User: A histidine on a helix of mitochondrial glutaredoxin-2 offers a binder both a ring to lean on and a hydrogen-bond partner. How does this 63-residue minibinder meet the surface around it?

The target sequence is MPVGSRMGSLQSTSVGLSNDAAVSQIQNIISDNCVVIFSKTTCPYCKMAKKLFEGLNVNYTAVELDTNTNGSLFQDILEQMTGGRTVPRVFINGTCVGGATDTQRLHDEGKLLPLVHQCQIKANS

The starting binder is QSAEELAEEIIRILDEVIREKGSPVFEQYREYFRNVIRRAAARGASRERLLRIMRNMLEFLLQ

Folding the sequences together gives this model.
Amino acid sequence: MPVGSRMGSLQSTSVGLSNDAAVSQIQNIISDNCVVIFSKTTCPYCKMAKKLFEGLNVNYTAVELDTNTNGSLFQDILEQMTGGRTVPRVFINGTCVGGATDTQRLHDEGKLLPLVHQCQIKANS
Amino acid sequence: QSAEELAEEIIRILDEVIREKGSPVFEQYREYFRNVIRRAAARGASRERLLRIMRNMLEFLLQ
């Protein structure tokens, strides 16, 4: 059975993502990308986290929840997964490290780039 | 010994460890470690905090 005319176009003709589909999508995003920042475009702490990785010359994937059709659903799921609904929600190598303050703390302790190293090599190969 | 002087001593130790490892993987972290340690010293980190940061970096380098 076809998944519609194209895999991507199926979502444009149906109601929003189911809870299970959204969980799978989040899990794929955080497993496929070394650094993922669930973010909102207007959030100062989100900019702080982004600038931290940019200053380290570390590539990151930002998922902007305020412009995403499923953004609110993603926040609900992130709260269930991590215990926090606030943005940013930062994942490194598939594991939530917390928000902007938590990420900064890892950096201040000399631990942030070593943690990224575990998947930066994987992402670059 | 000032925090800045200690920071530079720590940097010299880390640079030597990275050089002895001889691995391109660890060489790429030289500038990162320097920046973290210098920033901590400039912000008034205690001796104990600077040495703890060095320990974290050494644990990574010597794994």

Expert: All structures and binding effects here are computed, not measured, and may be mistaken. That histidine is target H117. From the binder's second helix, V25 touches target H117 and I121, while Y29 lies against L113 and H117 and hydrogen-bonds to the latter. Binder Y32 sits among target L56, H107 and L113, and binder R39 forms a salt bridge with D108. From the third helix, I53 rests on target E109, N56 hydrogen-bonds to the E109 backbone and touches K111, and F60 covers P114 and H117. This design is the baseline until another beats it.

User: Would F26->K be a step backward for this binder?

Expert: Yes, predicted binding worsens. Binder F26, in the second helix, has no lasting contact with the target, yet with lysine the binder has no reliable placement. The contacts don't explain why.

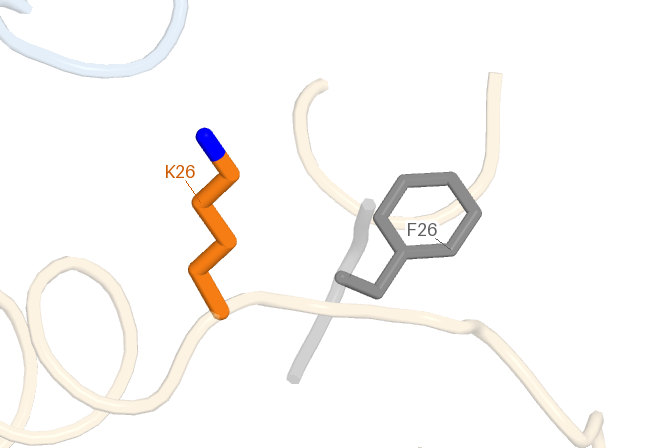
F26->K overlaid on the earlier pose, with the old side chain gray and the new one orange; target residues, blue in these close-ups, are too distant to appear. These views use one predicted model apiece and draw its polar contacts as dashes; a bond that most other predictions lack is treated as absent in the text.

User: Were the binder to carry Y32->K + R39->Q, how would it fare?

Expert: It is predicted to do worse than the baseline. The pair removes the ring against target L56, H107 and L113 and the charge that pairs with D108, and no convincing complex emerges. Either loss could be responsible.

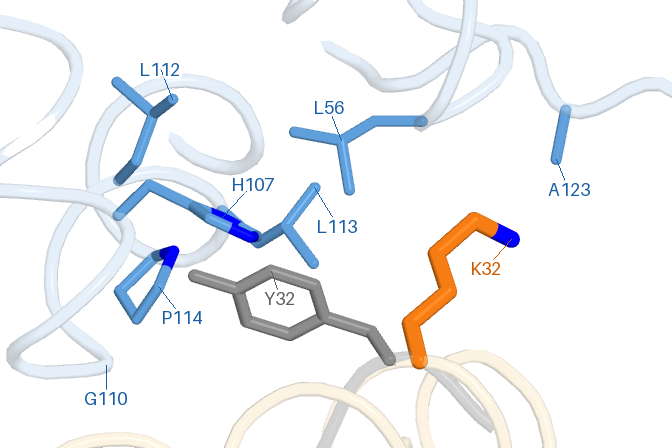
Y32->K, with target residues including L56, H107 and L113.

User: Is the M57->I design a stronger or weaker binder than the baseline?

Expert: Stronger in the prediction, so it becomes the baseline. Both side chains only graze target G110 from the third helix. Isoleucine is branched and less flexible than methionine and may steady the binder beside that loop residue, though this is an inference.

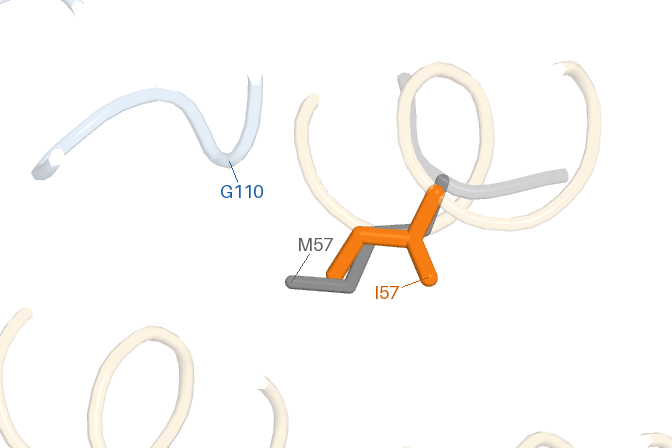
M57->I beside target G110.

User: What happens to binding with L62->N?

Expert: It is expected to stay put, and the baseline keeps L62. Neither residue engages the target from the end of the third helix. Elsewhere, binder Y32 gains contact with target G110, while binder R39 loses its salt bridge to D108.

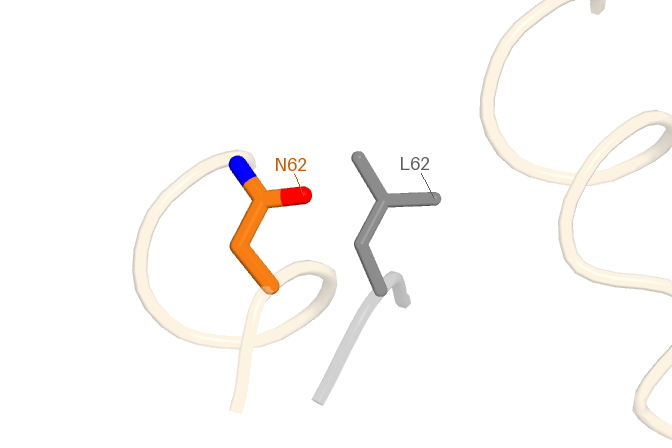
L62->N, with no target residue nearby.

User: Explain what I57->M + F60->W does to binding.

Expert: It severely impairs predicted binding. The baseline's I57 brushes target G110 and its F60 lies over P114 and H117, but this design finds no dependable fit. Tryptophan may be too bulky there, although the pair also undoes the helpful isoleucine.

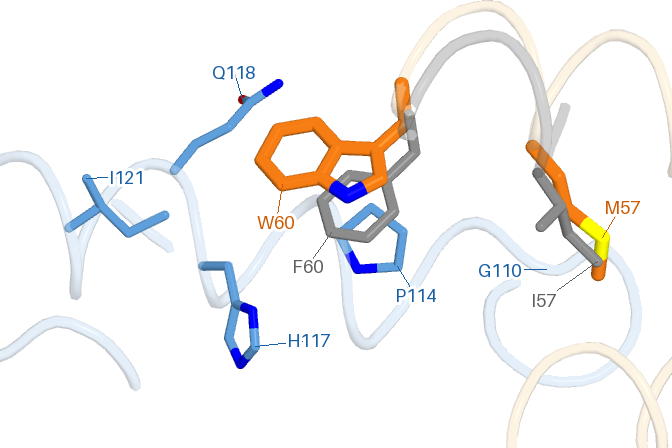
I57->M + F60->W, with target G110, P114, H117, Q118 and I121.

User: Verdict on Y32->W + I57->T?

Expert: Highly detrimental, as modelled. In the baseline, binder Y32 nestles against target L56, H107 and L113 and also hydrogen-bonds to H107. Tryptophan is larger and lacks that hydroxyl, while threonine makes the position beside target G110 more polar. The bound arrangement becomes uncertain, and the blame cannot be divided.

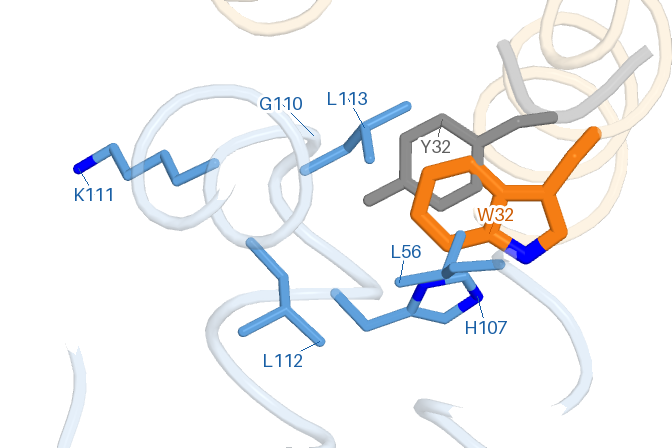
Y32->W overlaid on the earlier pose, near target L56, H107 and L113.

User: Would Y32->N + V36->H set the binder back?

Expert: Yes, predicted binding falls sharply. Asparagine cannot supply the broad ring that meets target L56, H107 and L113. Histidine adds polar bulk where binder V36, a turn along the helix, skims target H107, D108 and G110. Either could matter, but the complex is too uncertain to show new contacts.

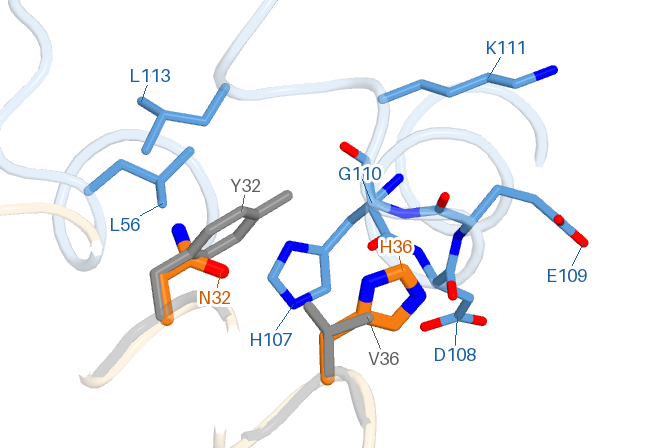
Y32->N + V36->H overlaid on the earlier pose, near target L56, H107, D108, G110 and L113.

User: How would a binder carrying E4->R + F26->K compare with the baseline?

Expert: It is predicted to do better, and both mutations are carried forward. Neither position holds a contact with the target before or after. The pair makes the binder more positive, but the contacts offer no explanation. F26->K alone hurts the starting design, so the difference could come from R4 in the first helix, from I57 now being present, or from the combination.

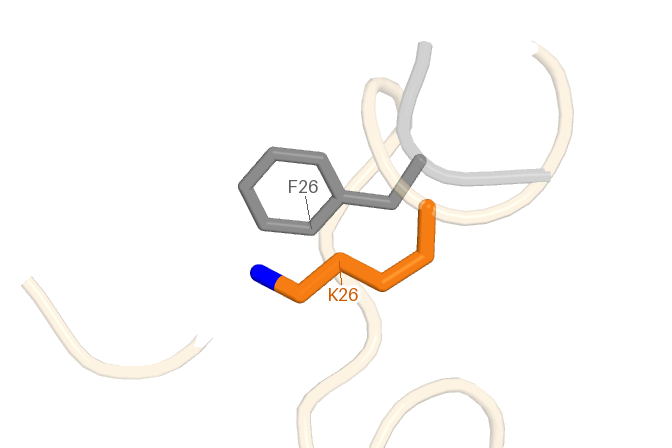
F26->K, with the old binder overlaid on the new pose and no target residue nearby.

User: Does V25->E make a stronger or weaker binder?

Expert: A stronger one, by prediction, and it joins the baseline. Glutamate lies against target H117, as valine does. A carboxylate may suit the polar histidine ring at this edge of the interface, though no new hydrogen bond or salt bridge appears.

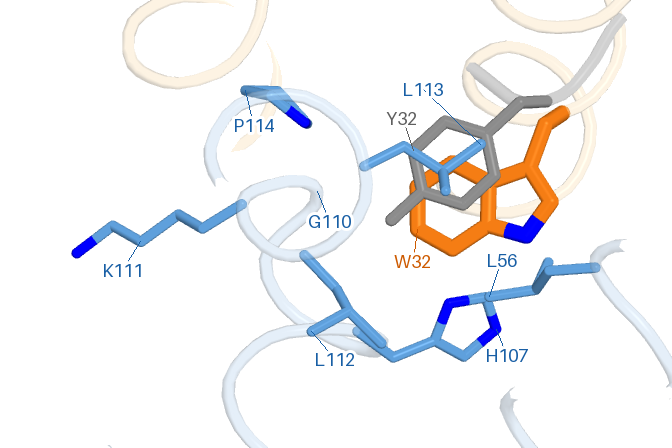
Y32->W overlaid on the earlier pose, near target L56, H107, L113 and P114.

User: That tryptophan belongs to Y32->W + F60->T, which comes just before V25->E. What happens to binding in that design, against the baseline that still has V25?

Expert: Predicted binding drops steeply, so neither mutation is kept. Binder Y32's fit against target L56, H107 and L113 and binder F60's cover over P114 and H117 are altered together, leaving no trustworthy placement. The separate costs are unknown. From here on, the baseline is the design with V25->E.

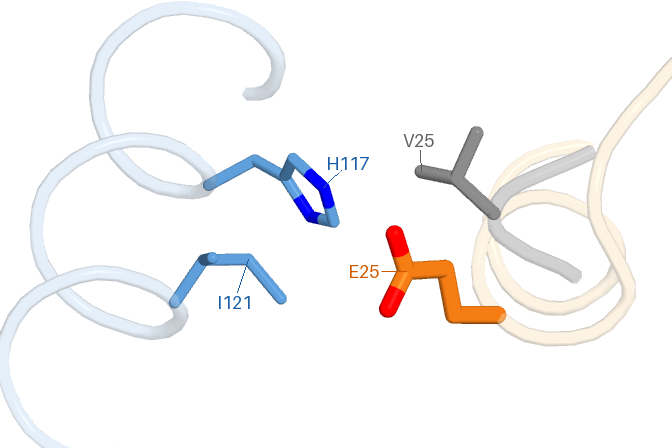
V25->E beside target H117 and I121.

User: Explain what L62->N does on this baseline.

Expert: It impairs predicted binding and is left out. Position 62 still makes no lasting target contact with either side chain, so the interface gives no reason. A mutation that is neutral in one design can evidently carry a cost in another.

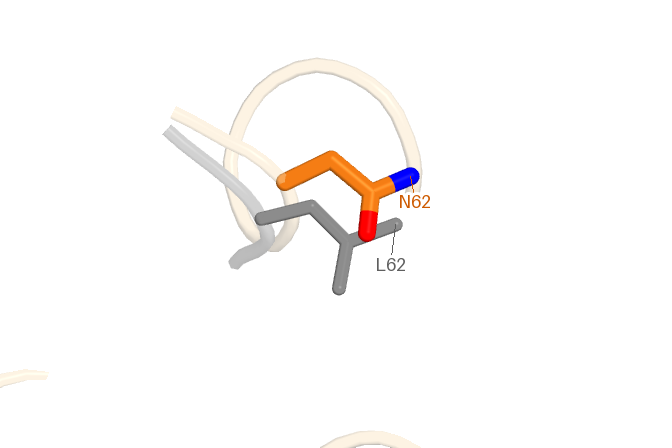
L62->N, with no target residue in range.

User: Verdict on E20->R?

Expert: Neutral in the prediction, so E20 stays. This first-helix position is out of contact with the target whichever charge it carries. Adding positive charge is therefore no general recipe.

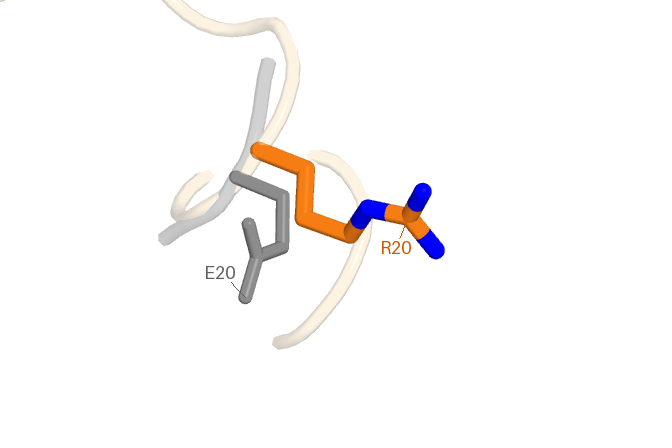
E20->R, with no target residue nearby.

User: Would M54->K + L62->N be a step backward?

Expert: Yes, a large one in predicted binding. Neither third-helix position engages the target before or after, although binder R39 gains a hydrogen bond to target H107. L62->N alone costs less on this baseline, which suggests that lysine adds harm, perhaps by disturbing the binder's own hydrophobic packing.

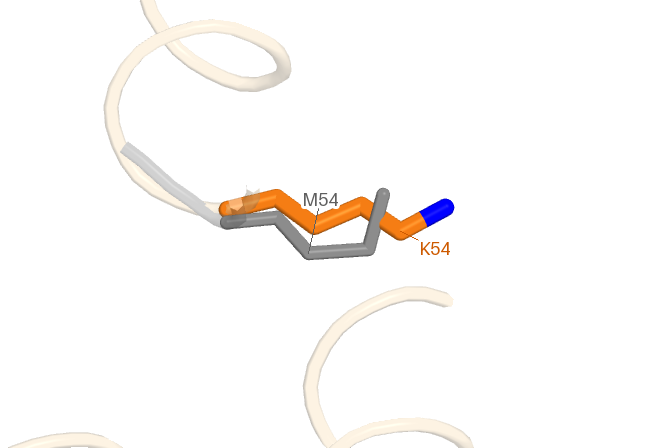
M54->K, with no target residue in range.

User: Were the binder to carry I18->F + E20->R, how would it fare?

Expert: It is expected to be on par with the baseline, which stands. Both first-helix positions remain clear of the target. Since E20->R alone is also neutral, the larger ring at 18 seems tolerated without adding anything.

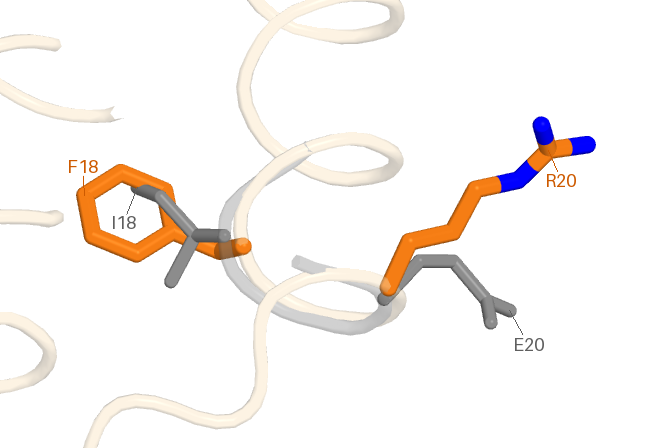
I18->F + E20->R, with no target residue nearby.

User: Is the I57->M design stronger or weaker than the baseline?

Expert: Weaker, as computed. Either residue makes only glancing contact with target G110. Isoleucine thus wins in both directions and on different backgrounds, possibly through its shape within the binder.

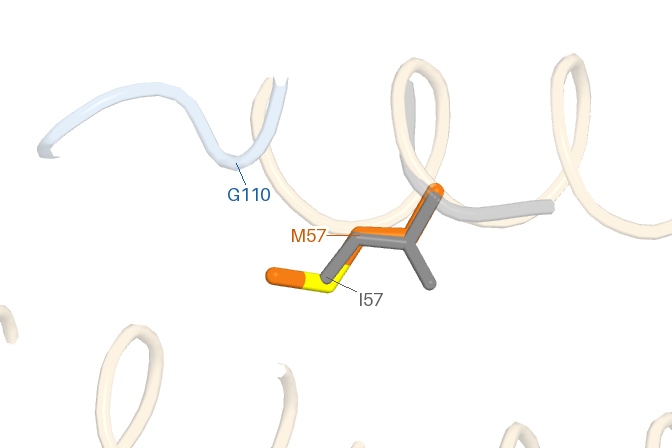
I57->M beside target G110.

User: What happens to binding with E25->D + Y29->A?

Expert: It is predicted to go far down. Aspartate keeps contact with target H117 and adds a hydrogen bond to it. Alanine, however, loses tyrosine's packing and hydrogen bond with H117 and scarcely reaches L113. Binder Y32 gains a hydrogen bond to the target L113 backbone, and binder R43 a salt bridge to D108, without rescuing the design. The missing ring is the likelier cause, though neither mutation is tested alone.

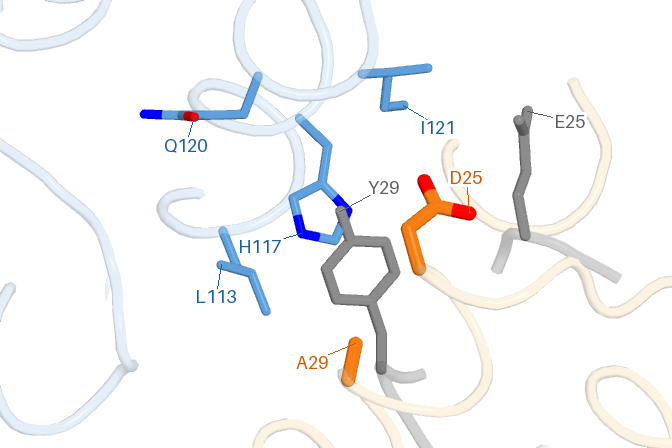
E25->D + Y29->A, with target L113, H117, Q120 and I121.

User: Explain what V36->H + I57->Y does to binding.

Expert: It weakens modelled binding. Both light contacts become fuller: histidine presses on target H107 and D108 and hydrogen-bonds to the H107 backbone, while tyrosine rests on G110. Binder F33 shifts from target P114 to L113, which binder F60 now also touches. The bigger side chains may nudge the helices out of a better fit.

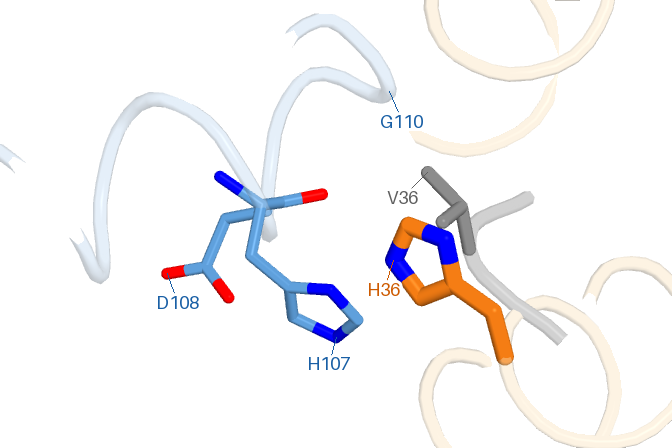
V36->H beside target H107, D108 and G110.

User: Verdict on I53->N?

Expert: Strongly detrimental, by prediction. Asparagine still meets target E109, and binder R39 and R43 gain a hydrogen bond to H107 and a salt bridge to D108, respectively. Isoleucine probably suits the nonpolar stem of that glutamate better, and asparagine is also less favorable in a helix.

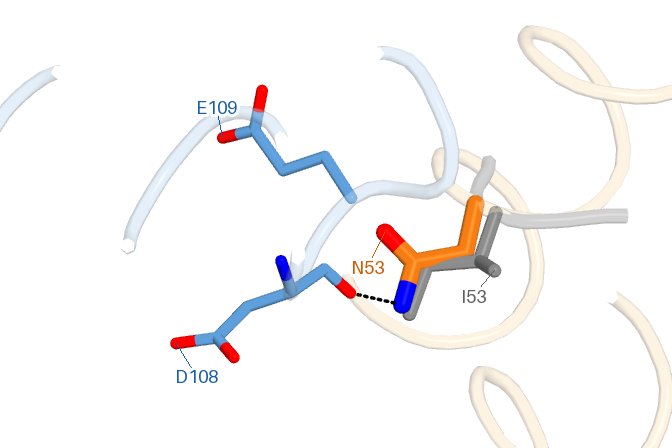
I53->N beside target D108 and E109.

User: Would Y32->M be a step backward?

Expert: Yes, predicted binding worsens. Methionine keeps contact with target L56 and L113 but loses both the packing and the hydrogen bond with H107. Binder V36 settles against target H107 and D108, and binder F33 moves from P114 to L113. This single mutation suggests that hydrophobicity alone cannot replace tyrosine's ring and hydroxyl.

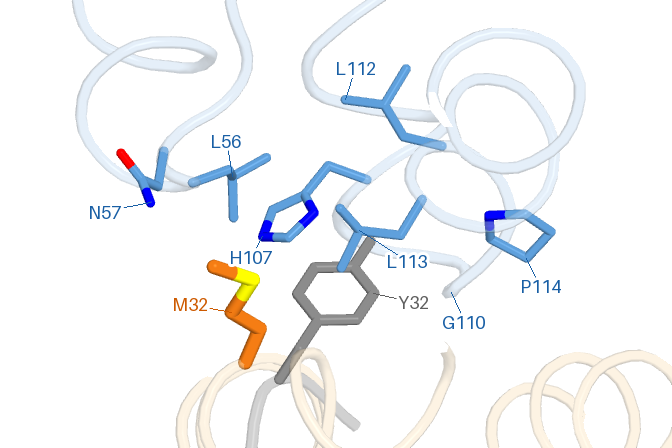
Y32->M, with target residues including L56, H107, L113 and P114.

User: Which design comes out best, and what does this target want from a binder?

Expert: The best carries E4->R + V25->E + F26->K + M57->I. It is predicted to bind far better than the start, with a confidently modelled interface.

Its sequence is QSARELAEEIIRILDEVIREKGSPEKEQYREYFRNVIRRAAARGASRERLLRIMRNILEFLLQ

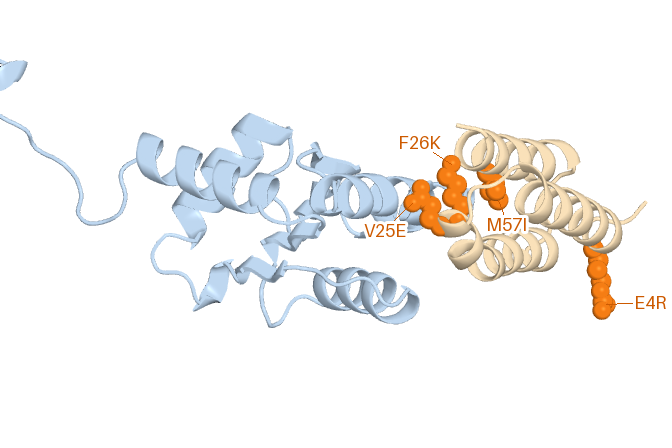
The whole final complex, with the target pale blue, the binder pale orange and side chains that differ from the start as orange spheres.

The predictions favor an aromatic face spanning the binder's second and third helices. Y29 meets target L113 and H117, Y32 meets L56, H107 and L113, and each tyrosine hydrogen-bonds to its histidine. Binder F33 and F60 cover target P114, with F60 reaching H117 too. The evidence is most direct for Y32, since Y29 and F60 change only in pairs and F33 never changes.

Around that face, they favor glutamate at binder position 25 beside target H117, isoleucine at 53 against E109, and isoleucine at 57 near G110. Binder N56 holds the target E109 backbone, though no alternative is tested. R4 and K26 help as a pair without touching the target, and the starting salt bridge to target D108 is absent from the best design.

The predictions disfavor designs that replace Y29, Y32 or F60, enlarge 36 and 57 together, or put polar residues at 53, 54 and 62 in the third helix. Extra hydrogen bonds and salt bridges appear in several losing designs, so they seem a poor trade for well-fitted aromatic and hydrophobic side chains.